Nanobody variants against a DinB-like domain-containing protein

The surface this nanobody covers on its target, a DinB-like domain-containing protein, is built from helices and neighbouring loops, and mixes nonpolar side chains with histidines and charged groups. Every structure and effect described here is computed, and none is measured.

Target sequence: MEKKAMLKEMEETMTGWTEVLSSFNQEQLNMVPFEGSWTAGQIAKHLIMANFGFLEVLNGTEGETDRPADQKVARIKSDFLDFTTKMQSPDFILPKAIDYDKGILVSNIEELRGKLTEVILSSDLTKTCLAFEMPVYGYFTRWEAIYFVIYHSQRHLNQLKNIAKN

Starting nanobody: EVQLVESGGGLVQPGRSLTLSCAASGFTSVDDVMGWYRQAPGKQRELVAAILLKSTDYIDSVRGRFTISRDNAKNSIYLQMNSLRPEDTALYYCARIVINFGSNLARAYWGQGTQVTVSS

Folding the sequences together gives this model.
């Protein structure tokens, strides 16, 4: 397990997000690209809400780990980076279908990058995060929770790139 | 608002099978966790089976007997319950769990429940 490789992957993922998001103008950001789809703004808001929630888990109550600290990473990666599953039905209720501001969204993603960097560099990544039991996967170590954030963000980055092609 | 409608419950003899269905009105994201919970009289609600993307999980008491599946085209999940036992008697709820919403890490949307009674 290598913090340097994790940090590089996290930074590349978040940089990719801010680069693609910045390529939208305000109208494109808030336009439904095709029937049944979230806007790019909604996708970004979903990511921001999800990942800040995981920061609370990462900074929350911890416990000892009685298994390999990276045990679940391969399963999470396989699940989230399989793009053959098509999303046909956005959740109209969350996040709300309002006009999002690009500057605010980019700023929130940059804040997330900084806070994740701090956790990666300053925490024992082998400890189990006890604040939240993830359905299906169970409790994560910090190592696994950070890779969950990375792979979830990469899945939605793929979605965002597909919208940007319009 | 997402609404969840369970069906397929009933009274059955031990050893028999049932299939529960849950239709989600509106749409669901493939990122959302869907699951089946149950609550027996006087007991706390417990997770039975859950599905996220292509991964599933089960409580030990149903592993090998129950199978959760998802049909994204129909916005539906199913619970195939084989080799039913009296201790499986419960009100079964479909749930959609949206992760990292608001001040909570997860927000659950529940159906009304469907009763499964296994009587010898």
């Amino acid at each position: 397990m290598e913090k340097k490789a994790m940090l590089k992957e996290m930074e590349e993922t978040m940089t990719g997000w801010t680069e693609v998001l910045s390529s939208f103008n305000q109208e494109q950001l808030n336009m439904v690209p095709f029937e049944g789809s979230w806007t790019a703004g909604q996708i970004a808001k979903h990511l921001i809400m999800a990942n800040f929630g995981f920061l609370e888990v990462l900074n929350g109550t911890e416990g000892e780990t009685d298994r390999p600290a990276d045990q679940k990473v391969a399963r999470i990666k396989s699940d989230f980076l399989d793009f053959t599953t098509k999303m046909q039905s956005p959740d109209f209720i969350l996040p709300k279908a309002i006009d999002y501001d690009k500057g605010i969204l980019v700023s929130n993603i940059e804040e997330l990058r900084g806070k994740l960097t701090e956790v990666i560099l300053s925490s024992d990544l082998t400890k189990t995060c006890l604040a939240f039991e993830m359905p299906v996967y169970g409790y994560f170590t910090r190592w696994e929770a950070i890779y969950f954030v990375i792979y979830h963000s990469q899945r939605h980055l793929n979605q965002l790139k597909n919208i940007a092609k319009n | 608002e997402v609404q969840l409608v369970e069906s397929g419950g009933g009274l059955v003899q031990p050893g028999r099978s049932l299939t529960l269905s849950c239709a989600a009105s509106g749409f669901t994201s493939v990122d959302d966790v869907m699951g089946w919970y149950r609550q027996a009289p006087g007991k706390q609600r417990e997770l039975v089976a859950a599905i996220l993307l292509k991964s599933t999980d089960y409580i030990d008491s149903v592993r090998g007997r129950f199978t959760i599946s998802r049909d994204n085209a129909k916005n539906s999940i199913y619970l195939q319950m084989n080799s039913l036992r009296p201790e499986d008697t419960a009100l079964y709820y479909c749930a959609r769990i949206v992760i990292n919403f608001g001040s909570n890490l997860a927000r659950a949307y529940w159906g009304q429940g469907t009763q499964v009674t296994v009587s010898s």

Numbering runs sequentially along each chain, without an antibody scheme. All changes are in the binder, whose binding loops are CDR1, CDR2 and CDR3.

What does Leu53Tyr + Tyr109Trp do to the starting design?

Prediction: The modelled interaction gets much weaker. In CDR2, Tyr53 keeps leucine's contacts with target Asp79 and Phe80 and also reaches Arg155. Position 109 in CDR3 has no steady target contact either way. The larger, more polar tyrosine may fit badly, but the two effects cannot be separated.

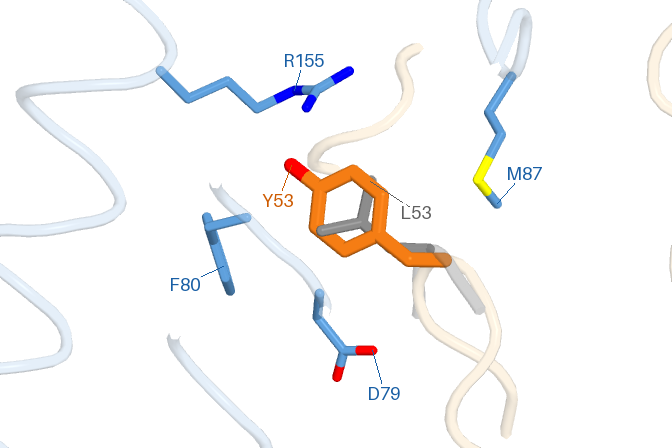
Leu53Tyr, with the old side chain gray, the new one orange, and target Asp79, Phe80 and Arg155 blue. In every panel, a dashed line is a polar contact in that particular model; a bond that most other predictions lack is treated as absent in the text.

How does Asp32Arg + Phe101Thr compare with the start?

Prediction: It is a far poorer predicted binder, with no reliable placement on the target. Originally, Phe101 in CDR3 rests against target Met49, while Asp32 in CDR1 has no lasting partner there. Losing the ring, reversing the charge, or both could be responsible.

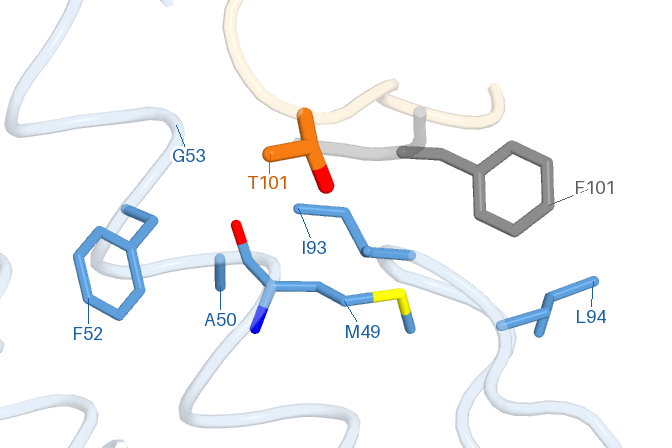
Phe101Thr, shown with target Met49, Ala50 and Gly53.

What about Phe101Pro alone?

Prediction: Modelled binding is about the same, so the start remains the best design so far. Proline trades target Met49 for Gly53, Phe54 and Phe132. CDR1 gains contacts with target His46 and His156, while binder Leu52, Ile97 and Ala106 lose packing. These shifts may cancel out.

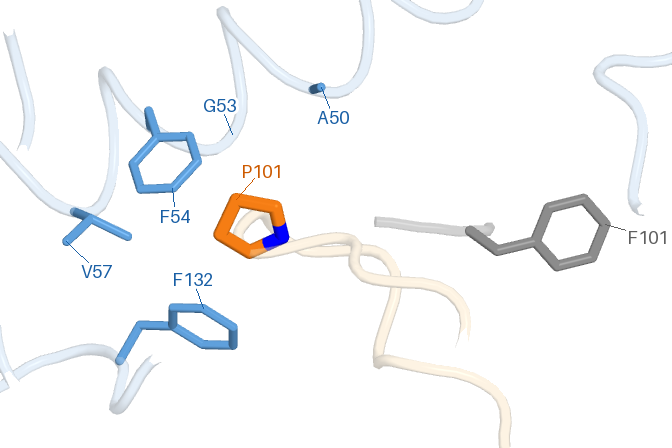
Phe101Pro near target Gly53, Phe54 and Phe132, with the old binder laid onto the new pose.

What follows from Lys54Pro + Asn100Asp?

Prediction: A large predicted loss follows, and the binder's position becomes uncertain. At the start, Lys54 in CDR2 hydrogen-bonds to target Ser78 and forms a salt bridge with Asp82, while Asn100 in CDR3 makes no steady contact. Proline can supply neither bond and restricts the backbone, a plausible cause, although the new aspartate may contribute.

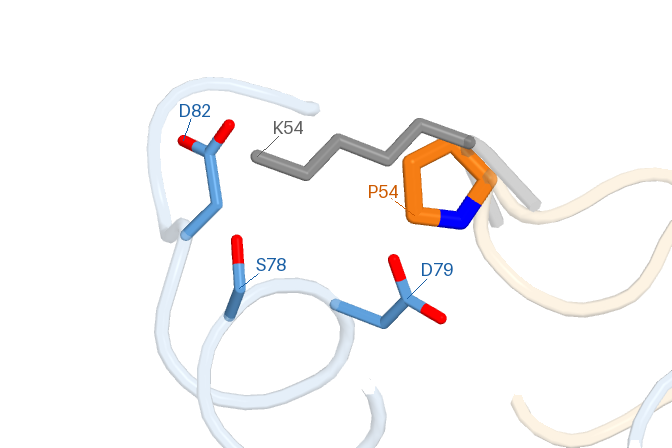
Lys54Pro near target Ser78, Asp79 and Asp82, with the variant laid onto the earlier design's pose.

How does Ser103Ala fare?

Prediction: The modelled interaction holds level. Serine and alanine at this CDR3 position both only graze target Glu56, suggesting that the hydroxyl adds little.

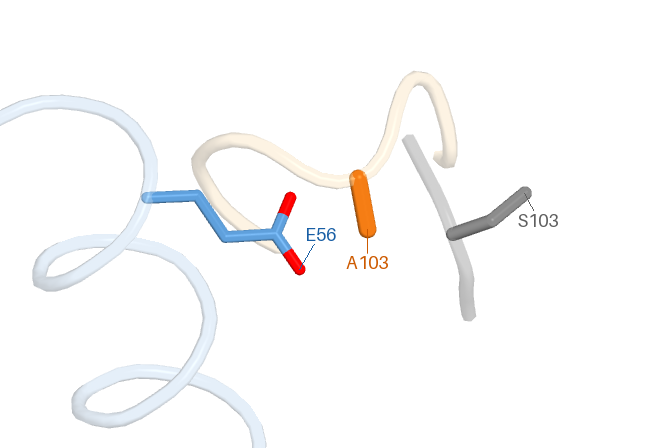
Ser103Ala beside target Glu56.

What is the effect of Phe27Ile?

Prediction: There is no clear predicted gain or loss. In CDR1, isoleucine keeps the contact with target Ser89 and adds Pro90, and binder Asp31 gains a hydrogen bond to target His46. An aromatic ring seems unnecessary here.

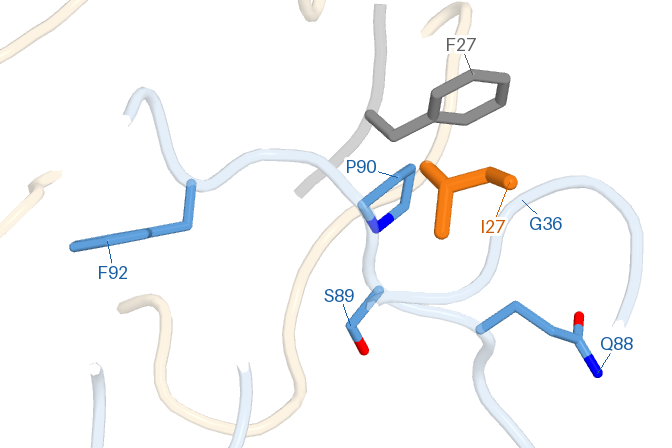
Phe27Ile beside target Gln88, Ser89 and Pro90.

What happens with Ala106Ile?

Prediction: Modelled binding is essentially unchanged, and the start is still the best design so far. Like alanine, this CDR3 isoleucine lies against target Phe132. Binder Asp31 gains its bond to target His46, but binder Leu52 and Ile97 lose target Phe80 and Pro135, respectively.

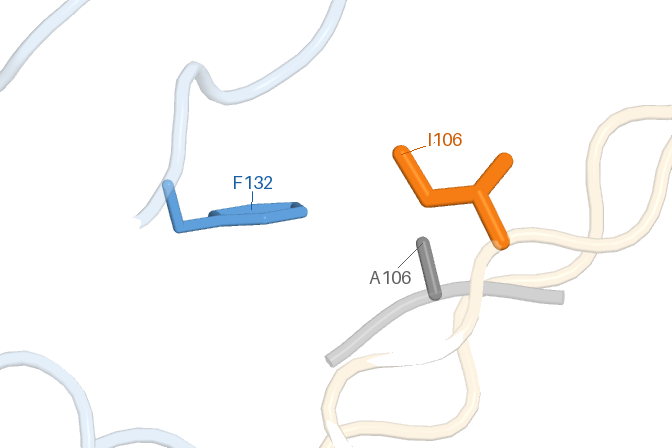
Ala106Ile beside target Phe132.

And with Ala106Trp?

Prediction: This design is a better predicted binder, and the change is carried forward. Tryptophan also meets target Phe132, and its broad, flat ring probably covers that aromatic side chain better than alanine or branched isoleucine does. Binder Ile97 loses packing with target Pro135, and binder Asp31 bonds to target His46, but both shifts also accompany isoleucine.

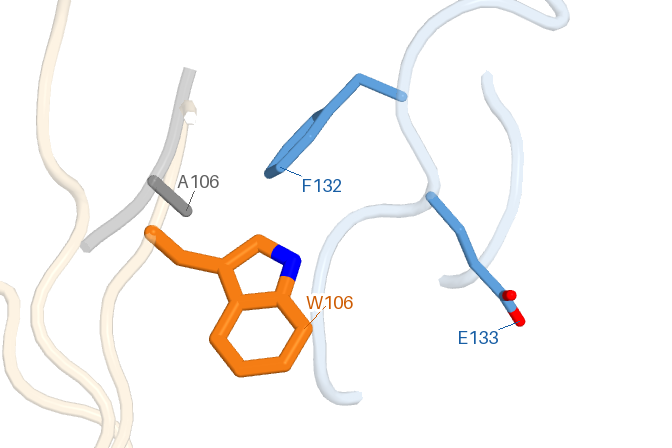
Ala106Trp beside target Phe132 and Glu133.

What does adding Asn104Met do?

Prediction: The modelled interaction gets stronger, making this the best design so far. Asparagine at this CDR3 position has no steady target contact, whereas methionine settles against target Gly53, Phe54, Val57 and Phe132. A flexible, nonpolar chain appears to suit this hydrophobic patch, where glycine leaves room for a close approach.

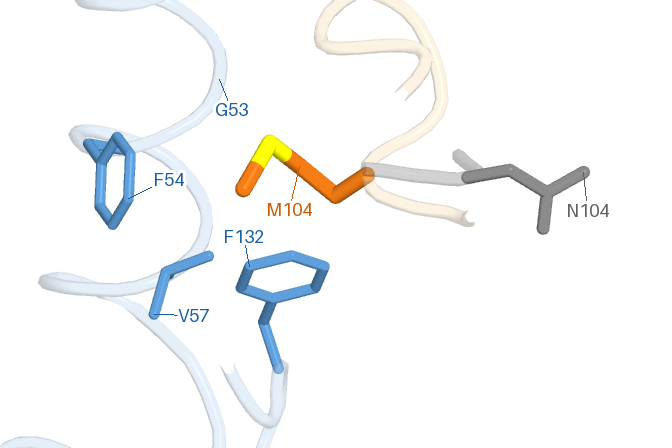
Asn104Met among target Gly53, Phe54, Val57 and Phe132.

With Met104 and Trp106 in place, how does Val98Leu + Phe101Val perform?

Prediction: The result is a large predicted loss. In the best design so far, binder Phe101 now sits against target His46, Ala50 and Phe54. Valine instead meets Gly53, Phe54 and Phe132, and may displace binder Met104, which trades target Gly53 and Phe132 for Glu56 and Ala131. In CDR3, Leu98 packs against target Phe92 and Ile93, where valine only brushes Ile93. Neither change can be blamed alone.

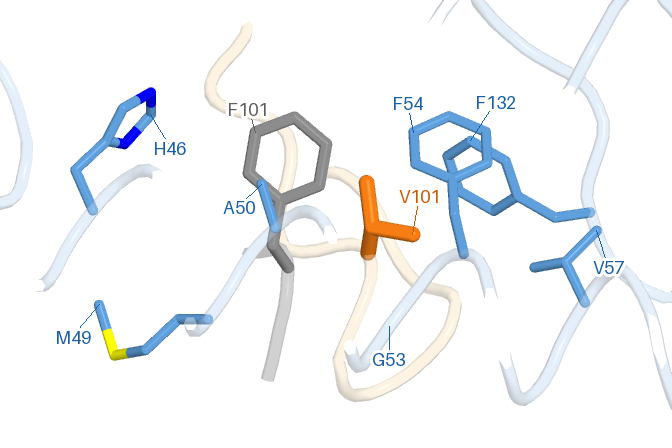
Phe101Val with target His46, Ala50, Gly53, Phe54 and Phe132.

What comes of Ser55His?

Prediction: Histidine makes a much poorer predicted binder. Ser55 in CDR2 hydrogen-bonds to target Arg75 and Asp79. Histidine keeps the Arg75 bond and adds packing with Arg75, Val136 and Tyr137, but loses the Asp79 bond, and binder Lys54 loses its bond to target Ser78. The bulkier ring probably disturbs a closely fitted polar network.

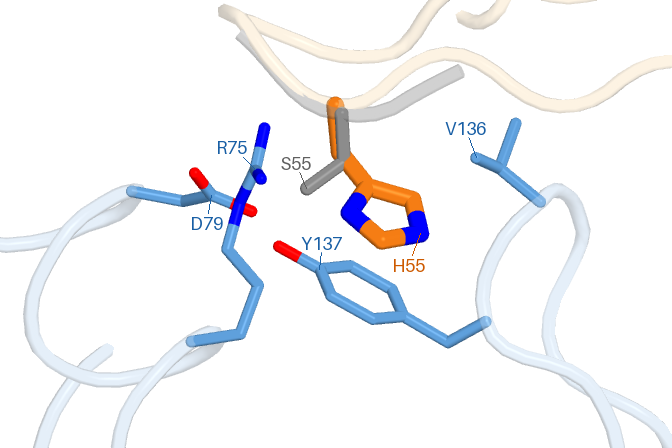
Ser55His with target Arg75, Asp79, Val136 and Tyr137.

Where does Lys54Asn + Ile97Tyr stand?

Prediction: The modelled interaction gets far weaker. Asn54 hydrogen-bonds to target Asp82 and Thr85, giving up lysine's salt bridge and Ser78 bond. In CDR3, Tyr97 packs against target Pro135, which isoleucine only skims, while binder Met104 loses target Gly53 and Phe132. The missing charge, the disturbed CDR3 packing, or both may explain this.

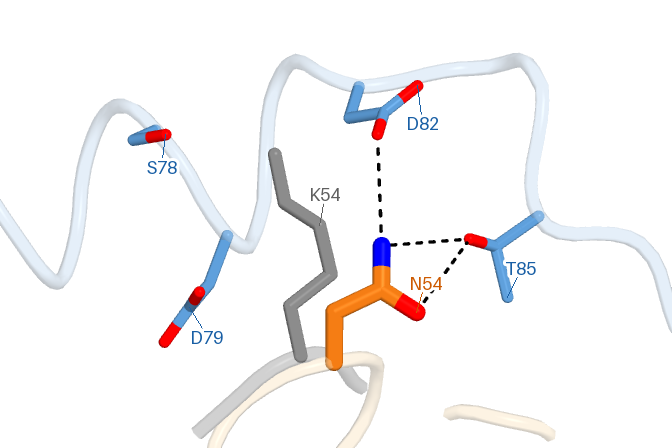
Lys54Asn with target Ser78, Asp82 and Thr85.

How does Met104Phe compare?

Prediction: It brings a predicted loss, so methionine stays. Phenylalanine retains target Val57 and Phe132 but loses Gly53 and Phe54. Binder Trp106 gains a hydrogen bond to the backbone of target Glu133, which does not compensate. A rigid ring seems less able than methionine to follow this surface.

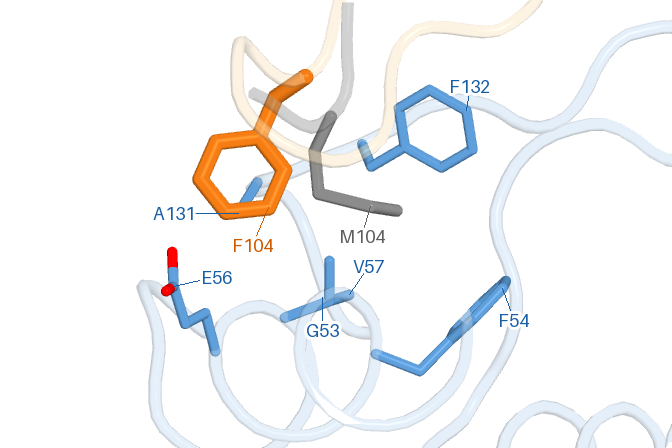
Met104Phe with target Gly53, Phe54, Val57 and Phe132.

What results from Phe101Tyr + Ala108Val?

Prediction: The pair gives a predicted gain, and both changes are kept. Tyr101 preserves the contacts with target His46, Ala50 and Phe54 and adds Met49. Position 108 in CDR3 has no steady target contact before or after. Binder Trp106 packs against target Glu133 and bonds to its backbone, though that bond also occurs in poorer designs. Fuller coverage of the helix may help, but an indirect effect of valine is also possible.

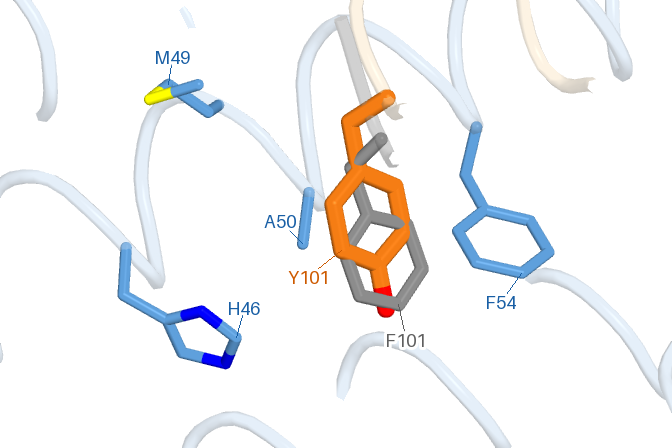
Phe101Tyr with target His46, Met49, Ala50 and Phe54.

What does Arg96Met do to this design?

Prediction: Modelled binding stays about level, and arginine is retained. Methionine at this CDR3 position gives up arginine's packing with target Phe92, and binder Val30 loses target Arg155. Those contacts appear dispensable.

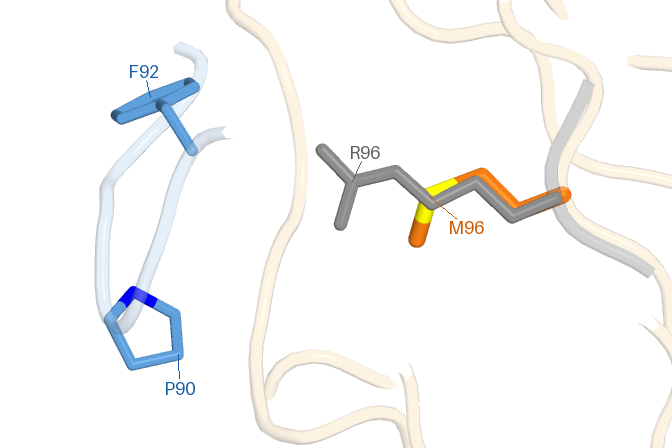
Arg96Met near target Pro90 and Phe92.

The best design overall carries Phe101Tyr + Asn104Met + Ala106Trp + Ala108Val. It is a far better predicted binder than the start, with a confidently modelled interface.

Final nanobody: EVQLVESGGGLVQPGRSLTLSCAASGFTSVDDVMGWYRQAPGKQRELVAAILLKSTDYIDSVRGRFTISRDNAKNSIYLQMNSLRPEDTALYYCARIVINYGSMLWRVYWGQGTQVTVSS

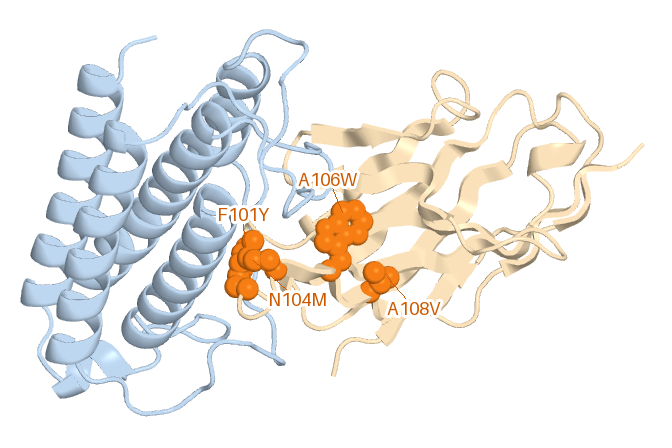
The final complex, with the target pale blue, the binder pale orange, and side chains that differ from the start as orange spheres.

For this target, the predictions favor hydrophobic packing from CDR3 alongside polar anchors from the other loops. In CDR3, that means flexible methionine at 104 against target Gly53, Phe54, Val57 and Phe132, and broad tryptophan at 106 against target Phe132. Tyrosine at 101, covering target His46, Met49, Ala50 and Phe54, is favored together with valine at 108. In CDR2, they favor small, hydrogen-bonding serine at 55 and probably a positive charge at 54, facing target Asp82. In CDR1, Asp31 bonds to target histidines, though no change tests it. The predictions argue against a bulky ring at 55, phenylalanine in place of Met104, and extra packing that comes at the cost of the CDR2 bonds or Met104's fit.